Fitting a helical minibinder to a phosphoglycolate phosphatase

This site on a phosphoglycolate phosphatase from Oscillospiraceae mixes two kinds of chemistry. Leucine, methionine and proline side chains offer greasy surface, but acidic and basic groups lie close around them. A binder has to cover the first kind without stranding the second away from water and hydrogen-bond partners.

The target sequence: MIKLMIFDLDGTLIDSIHDLAAATNWVLKRHGYPTHPTDAYHYFVGDGVLMLIARALPEEARTPEIIAQLKTEQVAYYHEHMQDNTKPFHGISEVLLELQNRGYSLAVVTNKPNEQAQQLVKDFFPKINFIQVFGNRDGIPHKPDPTCVNMVIEQSGFTKDETLYIGDSDVDMLVANNAKVKGIGVLWGYRTKEELQKAGAYAIVDKVEDLLRIAQNNH

The starting design: MSKARRLFRKLRRGEMSPLEFMELMLSLLERRNRGNGDERAKEFIRFMRRFVKHVRQSSDEEREEHEDVLREFARDLYSALLRRSQ

Co-folded model of the target and the binder:
Amino acid sequence: MIKLMIFDLDGTLIDSIHDLAAATNWVLKRHGYPTHPTDAYHYFVGDGVLMLIARALPEEARTPEIIAQLKTEQVAYYHEHMQDNTKPFHGISEVLLELQNRGYSLAVVTNKPNEQAQQLVKDFFPKINFIQVFGNRDGIPHKPDPTCVNMVIEQSGFTKDETLYIGDSDVDMLVANNAKVKGIGVLWGYRTKEELQKAGAYAIVDKVEDLLRIAQNNH
Amino acid sequence: MSKARRLFRKLRRGEMSPLEFMELMLSLLERRNRGNGDERAKEFIRFMRRFVKHVRQSSDEEREEHEDVLREFARDLYSALLRRSQ
């Protein structure tokens, strides 16, 4: 019986692609690099901000120095602009509240920088008492390394068999498998059904309301 | 995989440089993924090969200055090796 549901943030709970693209394109343009259409960022996001910057850069510019500089500037810009267009996916707030009212423990584990993740969750989901919100922090390996997921499970006192991990990209299915929990792929986010299947999704859902069904039916 | 885990412990203890670790992990990952077509794995390998090339061409001072970036990508390579294809 499921007791704990751990969620990714970008592409799962919040529709953040426009603000991520705008901030990254801003820093690219500032440094004279080509920008990208917003839809390209679906393939750049999910593996942390350093990888987002690296993927957005031309191949010849992907040096540690350039990546570090652009990451610092992108993060500063994004901090001031991360809510310009970002909103919860339609129906997510209502589903999270219903899950909480049914007694499920809820958590967030994201490769998004921790300060950004904490602020966005606080602002968009003020009625949800997440037992933990973990973004990326220095010295802590990010997904698909299972460290943060394992920490949430240990803190909760629940078992891996009582836990679902929910996300929209291959890194989410990989972290679930690495943590030995069931990974639920969602189709309303940034990546395709095929990518989620290849990454080892236990189940895939296409409507936000299906999270209620999956929570009740899994064991 | 026991070799990769031993090497990762050395990296965490500072007994192996991030560049040396990344070169070894990339070689292992390339060998595992030869010839068969997970396009996401192929793309990641192409990216990491080129990134490691840039790092190899940099000075020791540049590597030390950006060691945090190198260590993050080294962990990404290690995590990719932990993943199993079906």
């Amino acid at each position: 019986m499921i007791k704990l549901m751990i969620f990714d943030l970008d592409g799962t709970l919040i529709d953040s692609i426009h603000d991520l693209a705008a901030a990254t394109n801003w820093v690219l343009k500032r440094h004279g690099y080509p920008t990208h259409p917003t839809d390209a960022y679906h393939y750049f996001v999910g593996d942390g901000v350093l990888m987002l910057i690296a993927r957005a850069l031309p191949e010849e510019a992907r040096t540690p120095e350039i990546i570090a500089q652009l990451k610092t500037e992108q993060v500063a810009y994004y901090h001031e602009h991360m809510q310009d267009n970002t909103k919860p996916f339609h129906g997510i707030s209502e589903v999270l509240l219903e899950l909480q009212n049914r007694g499920y423990s809820l958590a967030v584990v994201t490769n998004k920088p921790n300060e950004q993740a904490q602020q966005l969750v606080k602002d968009f989901f003020p009625k949800i008492n997440f037992i933990q919100v973990f973004g990326n922090r220095d010295g802590i390996p990010h997904k698909p390394d299972p460290t943060c997921v394992n920490m949430v499970i240990e803190q909760s006192g629940f078992t891996k068999d009582e836990t679902l991990y929910i996300g929209d990209s291959d890194v989410d299915m990989l972290v679930a498998n690495n943590a030995k929990v069931k990974g639920i792929g969602v189709l309303w986010g940034y990546r395709t059904k095929e990518e989620l299947q290849k990454a080892g999704a236990y189940a895939i859902v296409d409507k936000v309301e299906d999270l209620l069904r999956i929570a009740q039916n899994n064991h | 995989m026991s070799k990769a885990r031993r090497l990762f412990r050395k990296l965490r203890r500072g007994e192996m440089s991030p560049l040396e670790f990344m070169e070894l992990m990339l070689s292992l990952l390339e060998r595992r993924n030869r010839g068969n077509g997970d396009e996401r794995a192929k793309e990641f390998i192409r990216f990491m090969r080129r990134f490691v090339k840039h790092v190899r061409q940099s000075s020791d001072e540049e590597r030390e200055e950006h060691e945090d970036v190198l260590r993050e990508f080294a962990r990404d390579l290690y995590s990719a090796l932990l993943r199993r294809s079906q």

The binder has 86 residues and meets the target with its third and fourth helices. Each design makes one substitution in the parent, the best binder so far. Nothing here has been measured: every structure is computed, and every outcome is inferred from those structures.

The first design puts asparagine in place of Phe73, whose ring on the binder's fourth helix rests against the target's Leu50, Met51 and Ile67. The predicted effect is negative. Asparagine reaches only Leu50 of the three, and the binder shifts on the target. A small polar amide is probably a poor substitute for a ring that covers this hydrophobic patch, and Phe73 stays.

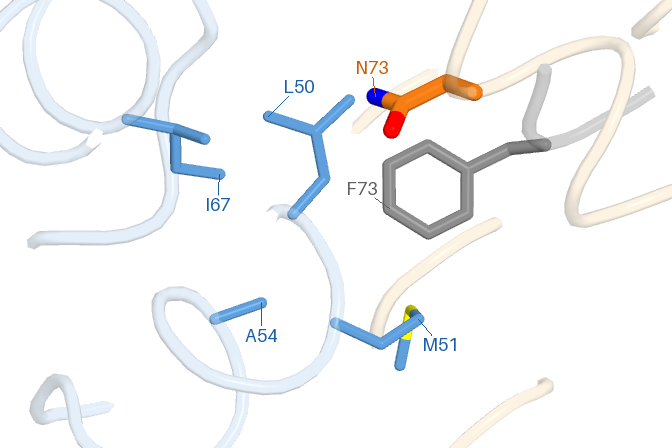
Asparagine in place of Phe73 near the target's Leu50, Met51 and Ile67, with the old side chain gray, the new one orange and target residues blue. The close-ups each come from a single predicted structure, whose polar contacts are dashed; only those that persist from model to model count as bonds in the text.

On the third helix, His54 leans on the target's Thr63. With lysine in place of His54, predicted binding is about the same. The lysine forms a salt bridge with the target's Glu59 and a hydrogen bond to its backbone, while the binder's Arg40 loses its bridge to the target's Asp170. These changes may cancel, and the parent is kept.

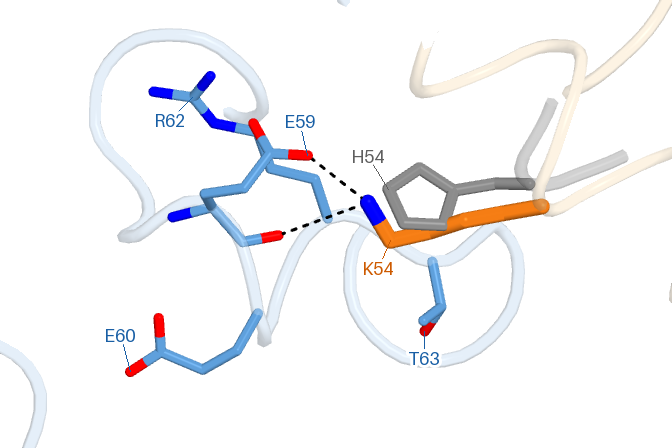
Lysine in place of His54, with the target's Glu59, Arg62 and Thr63.

Next comes lysine in place of Arg50, a third-helix residue that lies against the target's Glu59 and pairs with its charge. The design comes out level in the prediction and is not adopted. Lysine keeps both the packing and the salt bridge, so either long, positive side chain seems to serve.

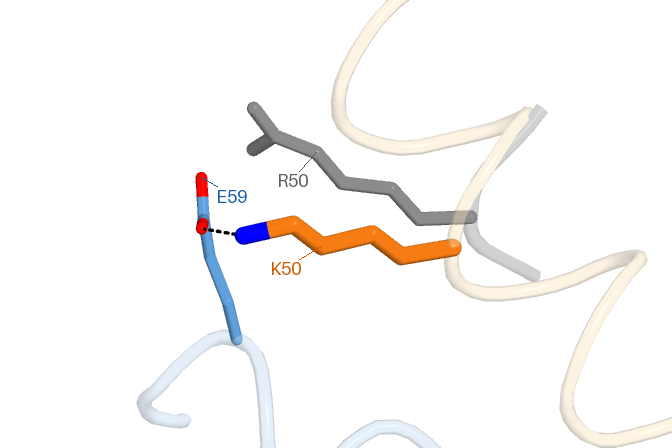
Lysine in place of Arg50, beside the target's Glu59.

Tyrosine in place of Phe47 adds a hydroxyl to a third-helix ring that touches the target's Met51, Ala54 and Arg62. This is a far poorer predicted binder. The model cannot place it on the target with confidence, so there are no new contacts to interpret. The hydroxyl may lack room or a polar partner, but that is a guess, and phenylalanine remains.

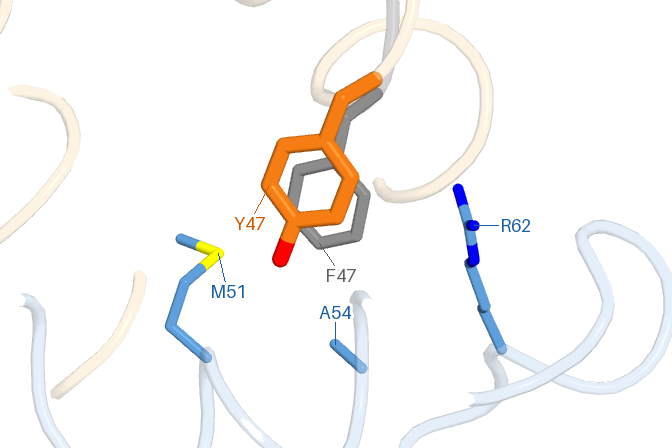
Tyrosine in place of Phe47, laid onto the parent's pose with the target's Met51, Ala54 and Arg62.

The binder's Arg40, also on the third helix, has mixed company: it bridges to the target's Asp170 but sits near the like charges of the target's Arg55 and Arg191. Glutamate in place of Arg40 reverses the charge, and the predicted effect is neutral. The new side chain only grazes Arg191. Losing the attraction may be offset by relief from the repulsion, and the parent stands.

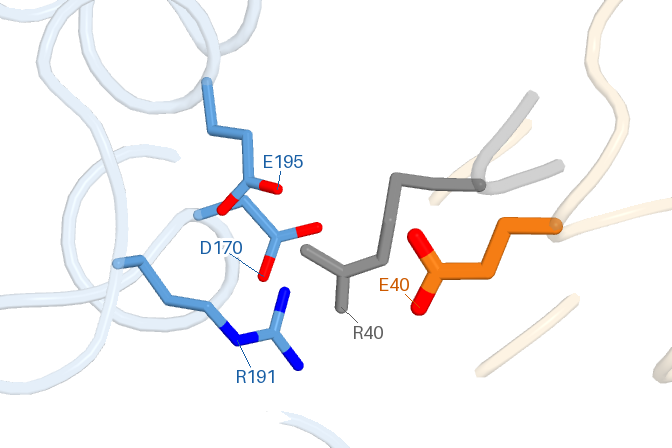
Glutamate in place of Arg40, with the target's Asp170, Arg191 and Glu195.

Valine in place of Arg75 shortens a fourth-helix side chain that rests on Pro141, in a loop of the target. The prediction hardly moves. Valine settles against the neighboring His142 instead, apparently trading one modest contact for another, and is not carried forward.

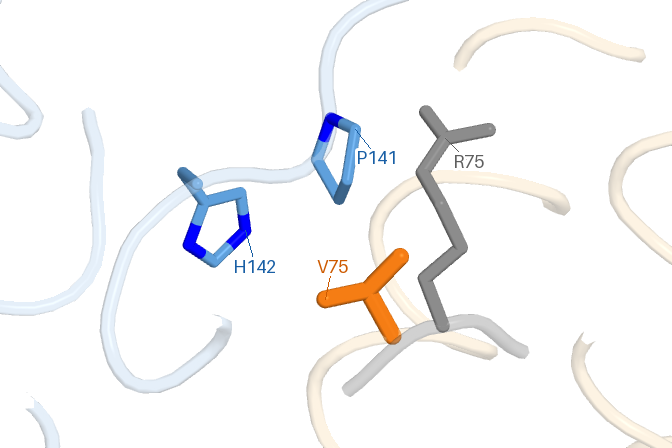
Valine in place of Arg75, next to the target's Pro141 and His142.

Another design tries serine in place of Arg40, the binder residue poised among the target's Asp170, Arg55 and Arg191. It comes out behind in the prediction and is dropped. Serine makes no lasting contact with the target. Since glutamate gives up the same salt bridge at no cost, the contacts explain little here. Serine's short reach or its weaker preference for a helix could be responsible.

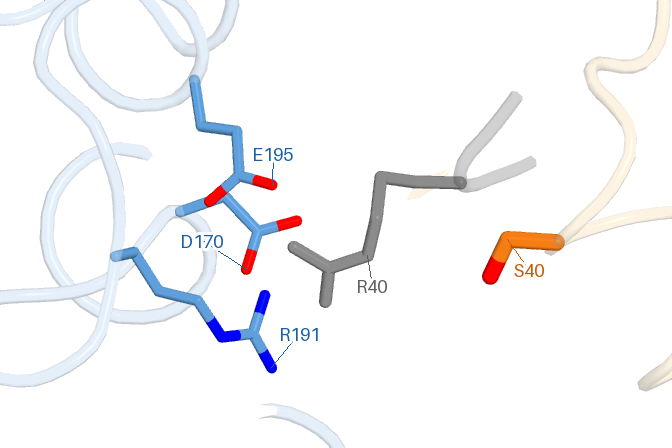
Serine in place of Arg40, with the target's Asp170, Arg191 and Glu195.

Farther along the fourth helix, Ser79 touches the target's Pro144. Threonine in place of Ser79 is neither a better nor a poorer predicted binder. It meets the same proline, so the extra methyl group seems to fit without contributing much. The parent keeps its serine.

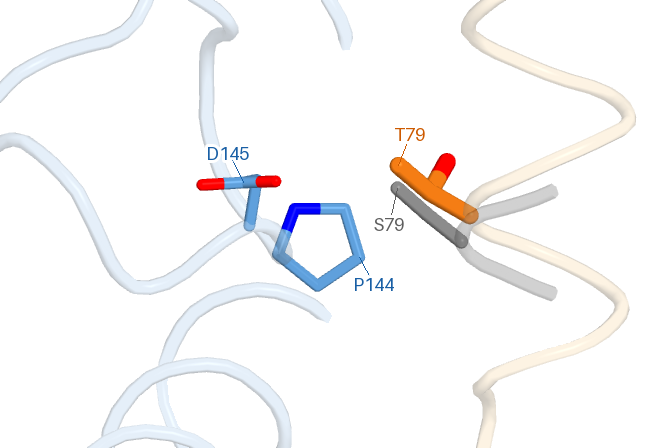
Threonine in place of Ser79, near the target's Pro144 and Asp145.

Phenylalanine in place of His54 brings a nonpolar ring to the binder position beside the target's Thr63. The predicted effect is again neutral. The ring spreads over both Thr63 and Pro64 of the target, yet is no reason to change the parent. With histidine, lysine and phenylalanine faring alike, this position looks permissive.

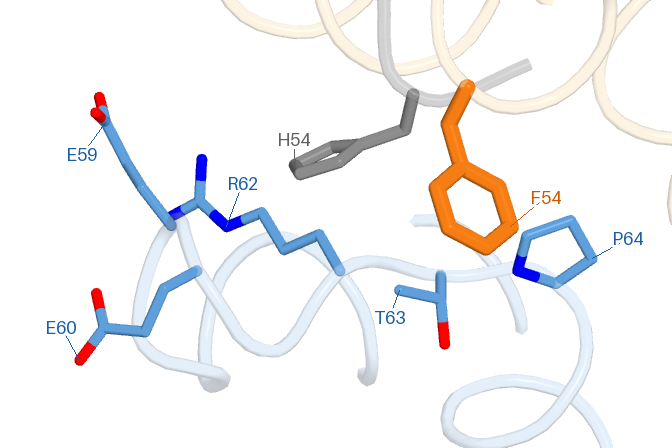
Phenylalanine in place of His54, with the target's Glu59, Thr63 and Pro64.

Asp76, on the binder's fourth helix, makes a hydrogen bond to the target's His142. With phenylalanine in place of Asp76, the design comes out ahead in the prediction. The hydrogen bond is gone, but the ring lies against the target's Asp47, Met51 and His142. It probably helps by filling space beside the methionine and by removing a negative charge near Asp47. Elsewhere, the binder's Arg40 leaves the target's Asp170 and meets its Tyr43. This design becomes the parent.

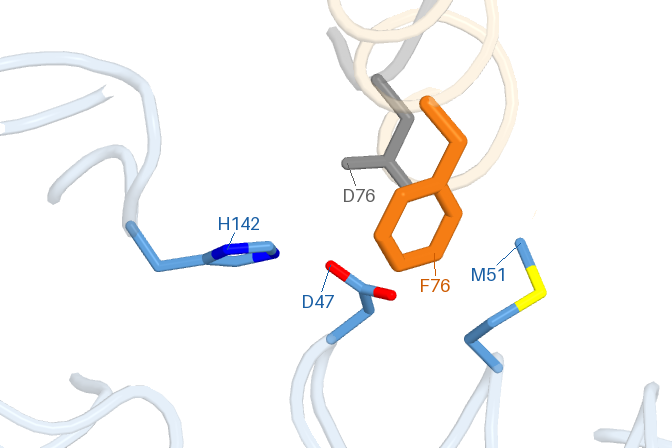
Phenylalanine in place of Asp76, among the target's Asp47, Met51 and His142.

In the new parent, the binder's Arg75 only brushes the target's His142. Glutamate in place of Arg75 gives a better predicted binder. Its side chain lies along the target's Pro141 and makes a hydrogen bond to the backbone of His142. A carboxylate is well suited to accepting a bond from a backbone NH, which arginine and valine side chains cannot do, and that may explain the gain. Glu75 joins Phe76 in the parent.

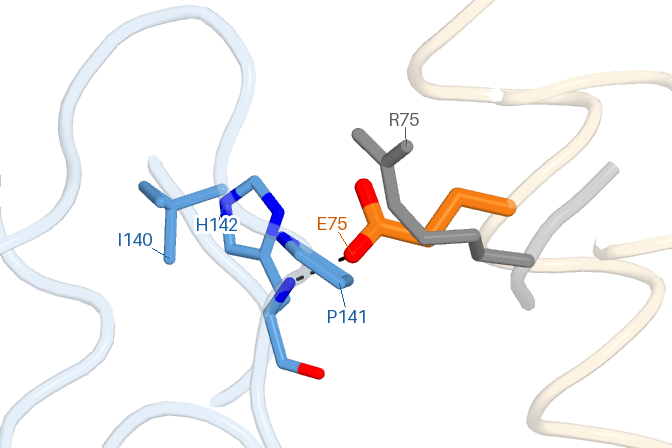
Glutamate in place of Arg75, beside the target's Ile140, Pro141 and His142.

Isoleucine in place of Phe47 swaps a ring for a branched hydrocarbon at a binder position that now rests just on the target's Arg62. The predicted effect is negative. Isoleucine still touches Arg62, but the binder's His54 loses its contacts with the target's Pro64 and Glu65. Taken with the tyrosine result, this suggests that the position needs phenylalanine's particular shape as well as its nonpolar character. Phe47 is retained.

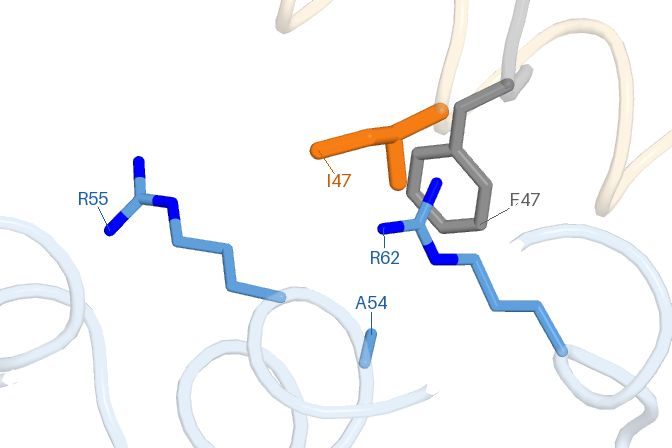
Isoleucine in place of Phe47, with the target's Ala54, Arg55 and Arg62.

The binder's His66, early in the fourth helix, sits against the target's Pro64 and Glu65. Tyrosine in place of His66 comes out even in the prediction. The larger ring touches the same residues, suggesting that it finds little more to hold, and the parent is unchanged.

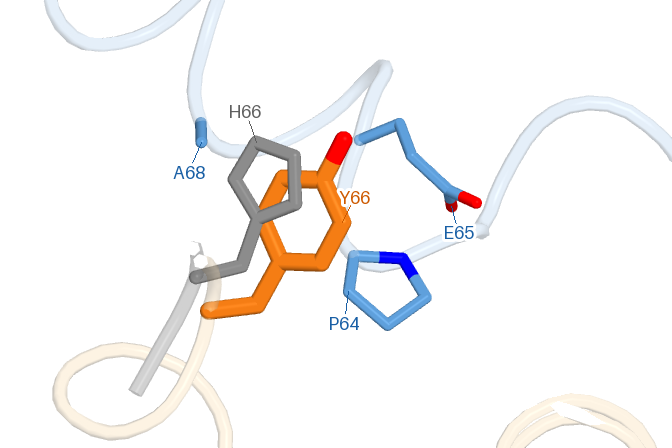
Tyrosine in place of His66, near the target's Pro64, Glu65 and Ala68.

One turn along, the binder's Leu70 also touches the target's Pro64. Putting tyrosine in place of Leu70 makes no real difference to predicted binding. Aromatic rings often stack well on proline, but this one appears simply to reproduce the leucine's contact, so leucine stays.

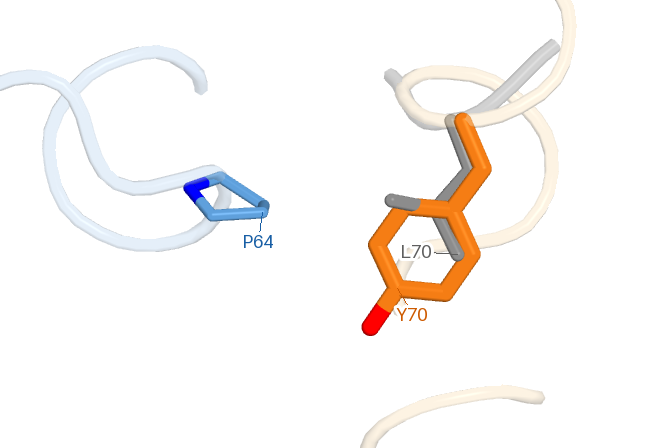
Tyrosine in place of Leu70, beside the target's Pro64.

Proline in place of Glu75 alters the binder residue that rests on the target's Pro141 and bonds to the backbone of His142. The design falls far behind in the prediction and is discarded. Proline scarcely reaches His142, and the binder's Val69, Leu70 and Glu72 each lose a contact. Valine is tolerated here in the starting design without that hydrogen bond, so the larger problem is probably the backbone: proline has no amide hydrogen and tends to kink a helix.

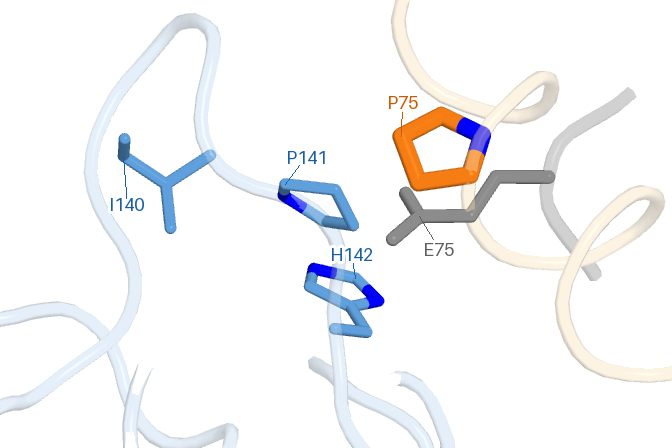
Proline in place of Glu75, with the target's Ile140, Pro141 and His142.

The parent's Phe76 now lies against the target's Asp47 and Met51. For histidine in place of Phe76, the predicted effect is positive. The imidazole keeps both contacts and adds a hydrogen bond to the backbone of Asp47. It seems to offer the packing that the original aspartate lacks, together with a polar group that phenylalanine cannot supply. The substitution is kept.

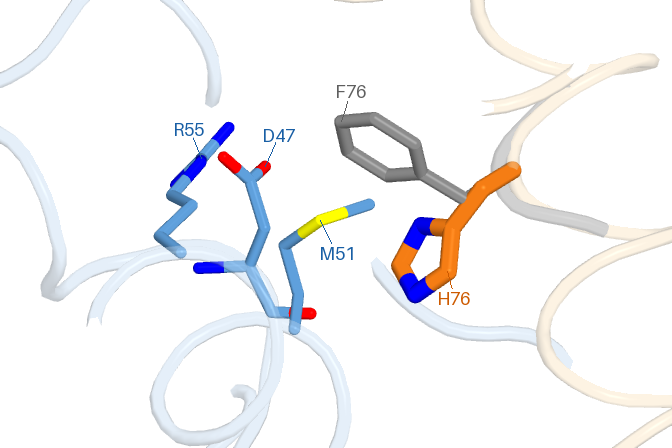
Histidine in place of Phe76, with the target's Asp47, Met51 and Arg55.

That design is the best of the series. It differs from the start only at Glu75 and His76, yet it is a far better predicted binder, with a confidently modelled interface.

Its sequence: MSKARRLFRKLRRGEMSPLEFMELMLSLLERRNRGNGDERAKEFIRFMRRFVKHVRQSSDEEREEHEDVLREFAEHLYSALLRRSQ

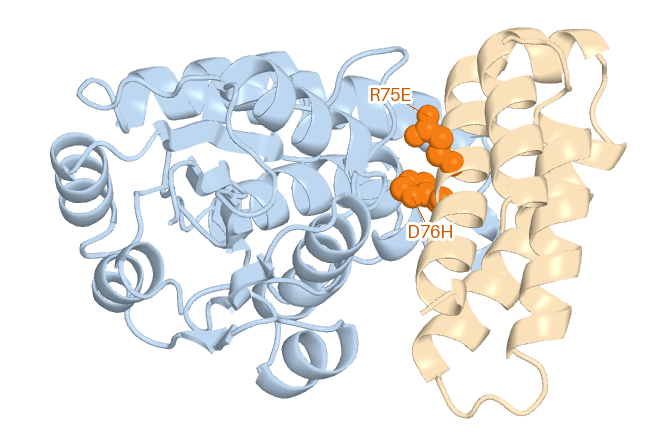
The whole final complex, with the target pale blue, the binder pale orange and the side chains that differ from the start as orange spheres.

The predictions favor a nonpolar center with well-placed polar groups beside it. The binder's Phe73 covers the target's Leu50, Met51, Ala54 and Ile67, and its Phe47 meets the target's Ala54 and Arg62. Both are best left as phenylalanine among the options tried. The binder's Phe44, Phe51 and Val69 extend that surface, though their importance is untested.

The gains come on the fourth helix. Position 76 favors a ring that can both pack on the target's Met51 and hydrogen-bond to its Asp47 backbone, as histidine does. Position 75 favors glutamate, lying along the target's Pro141 and bonding to His142. Binder positions 50, 54, 66, 70 and 79 accept the alternatives tried without predicted benefit, and position 40 takes a long side chain of either charge.

What the predictions disfavor is a small polar residue at 73 or 40, tyrosine or isoleucine at 47, a return to aspartate at 76, and proline within the helix at 75.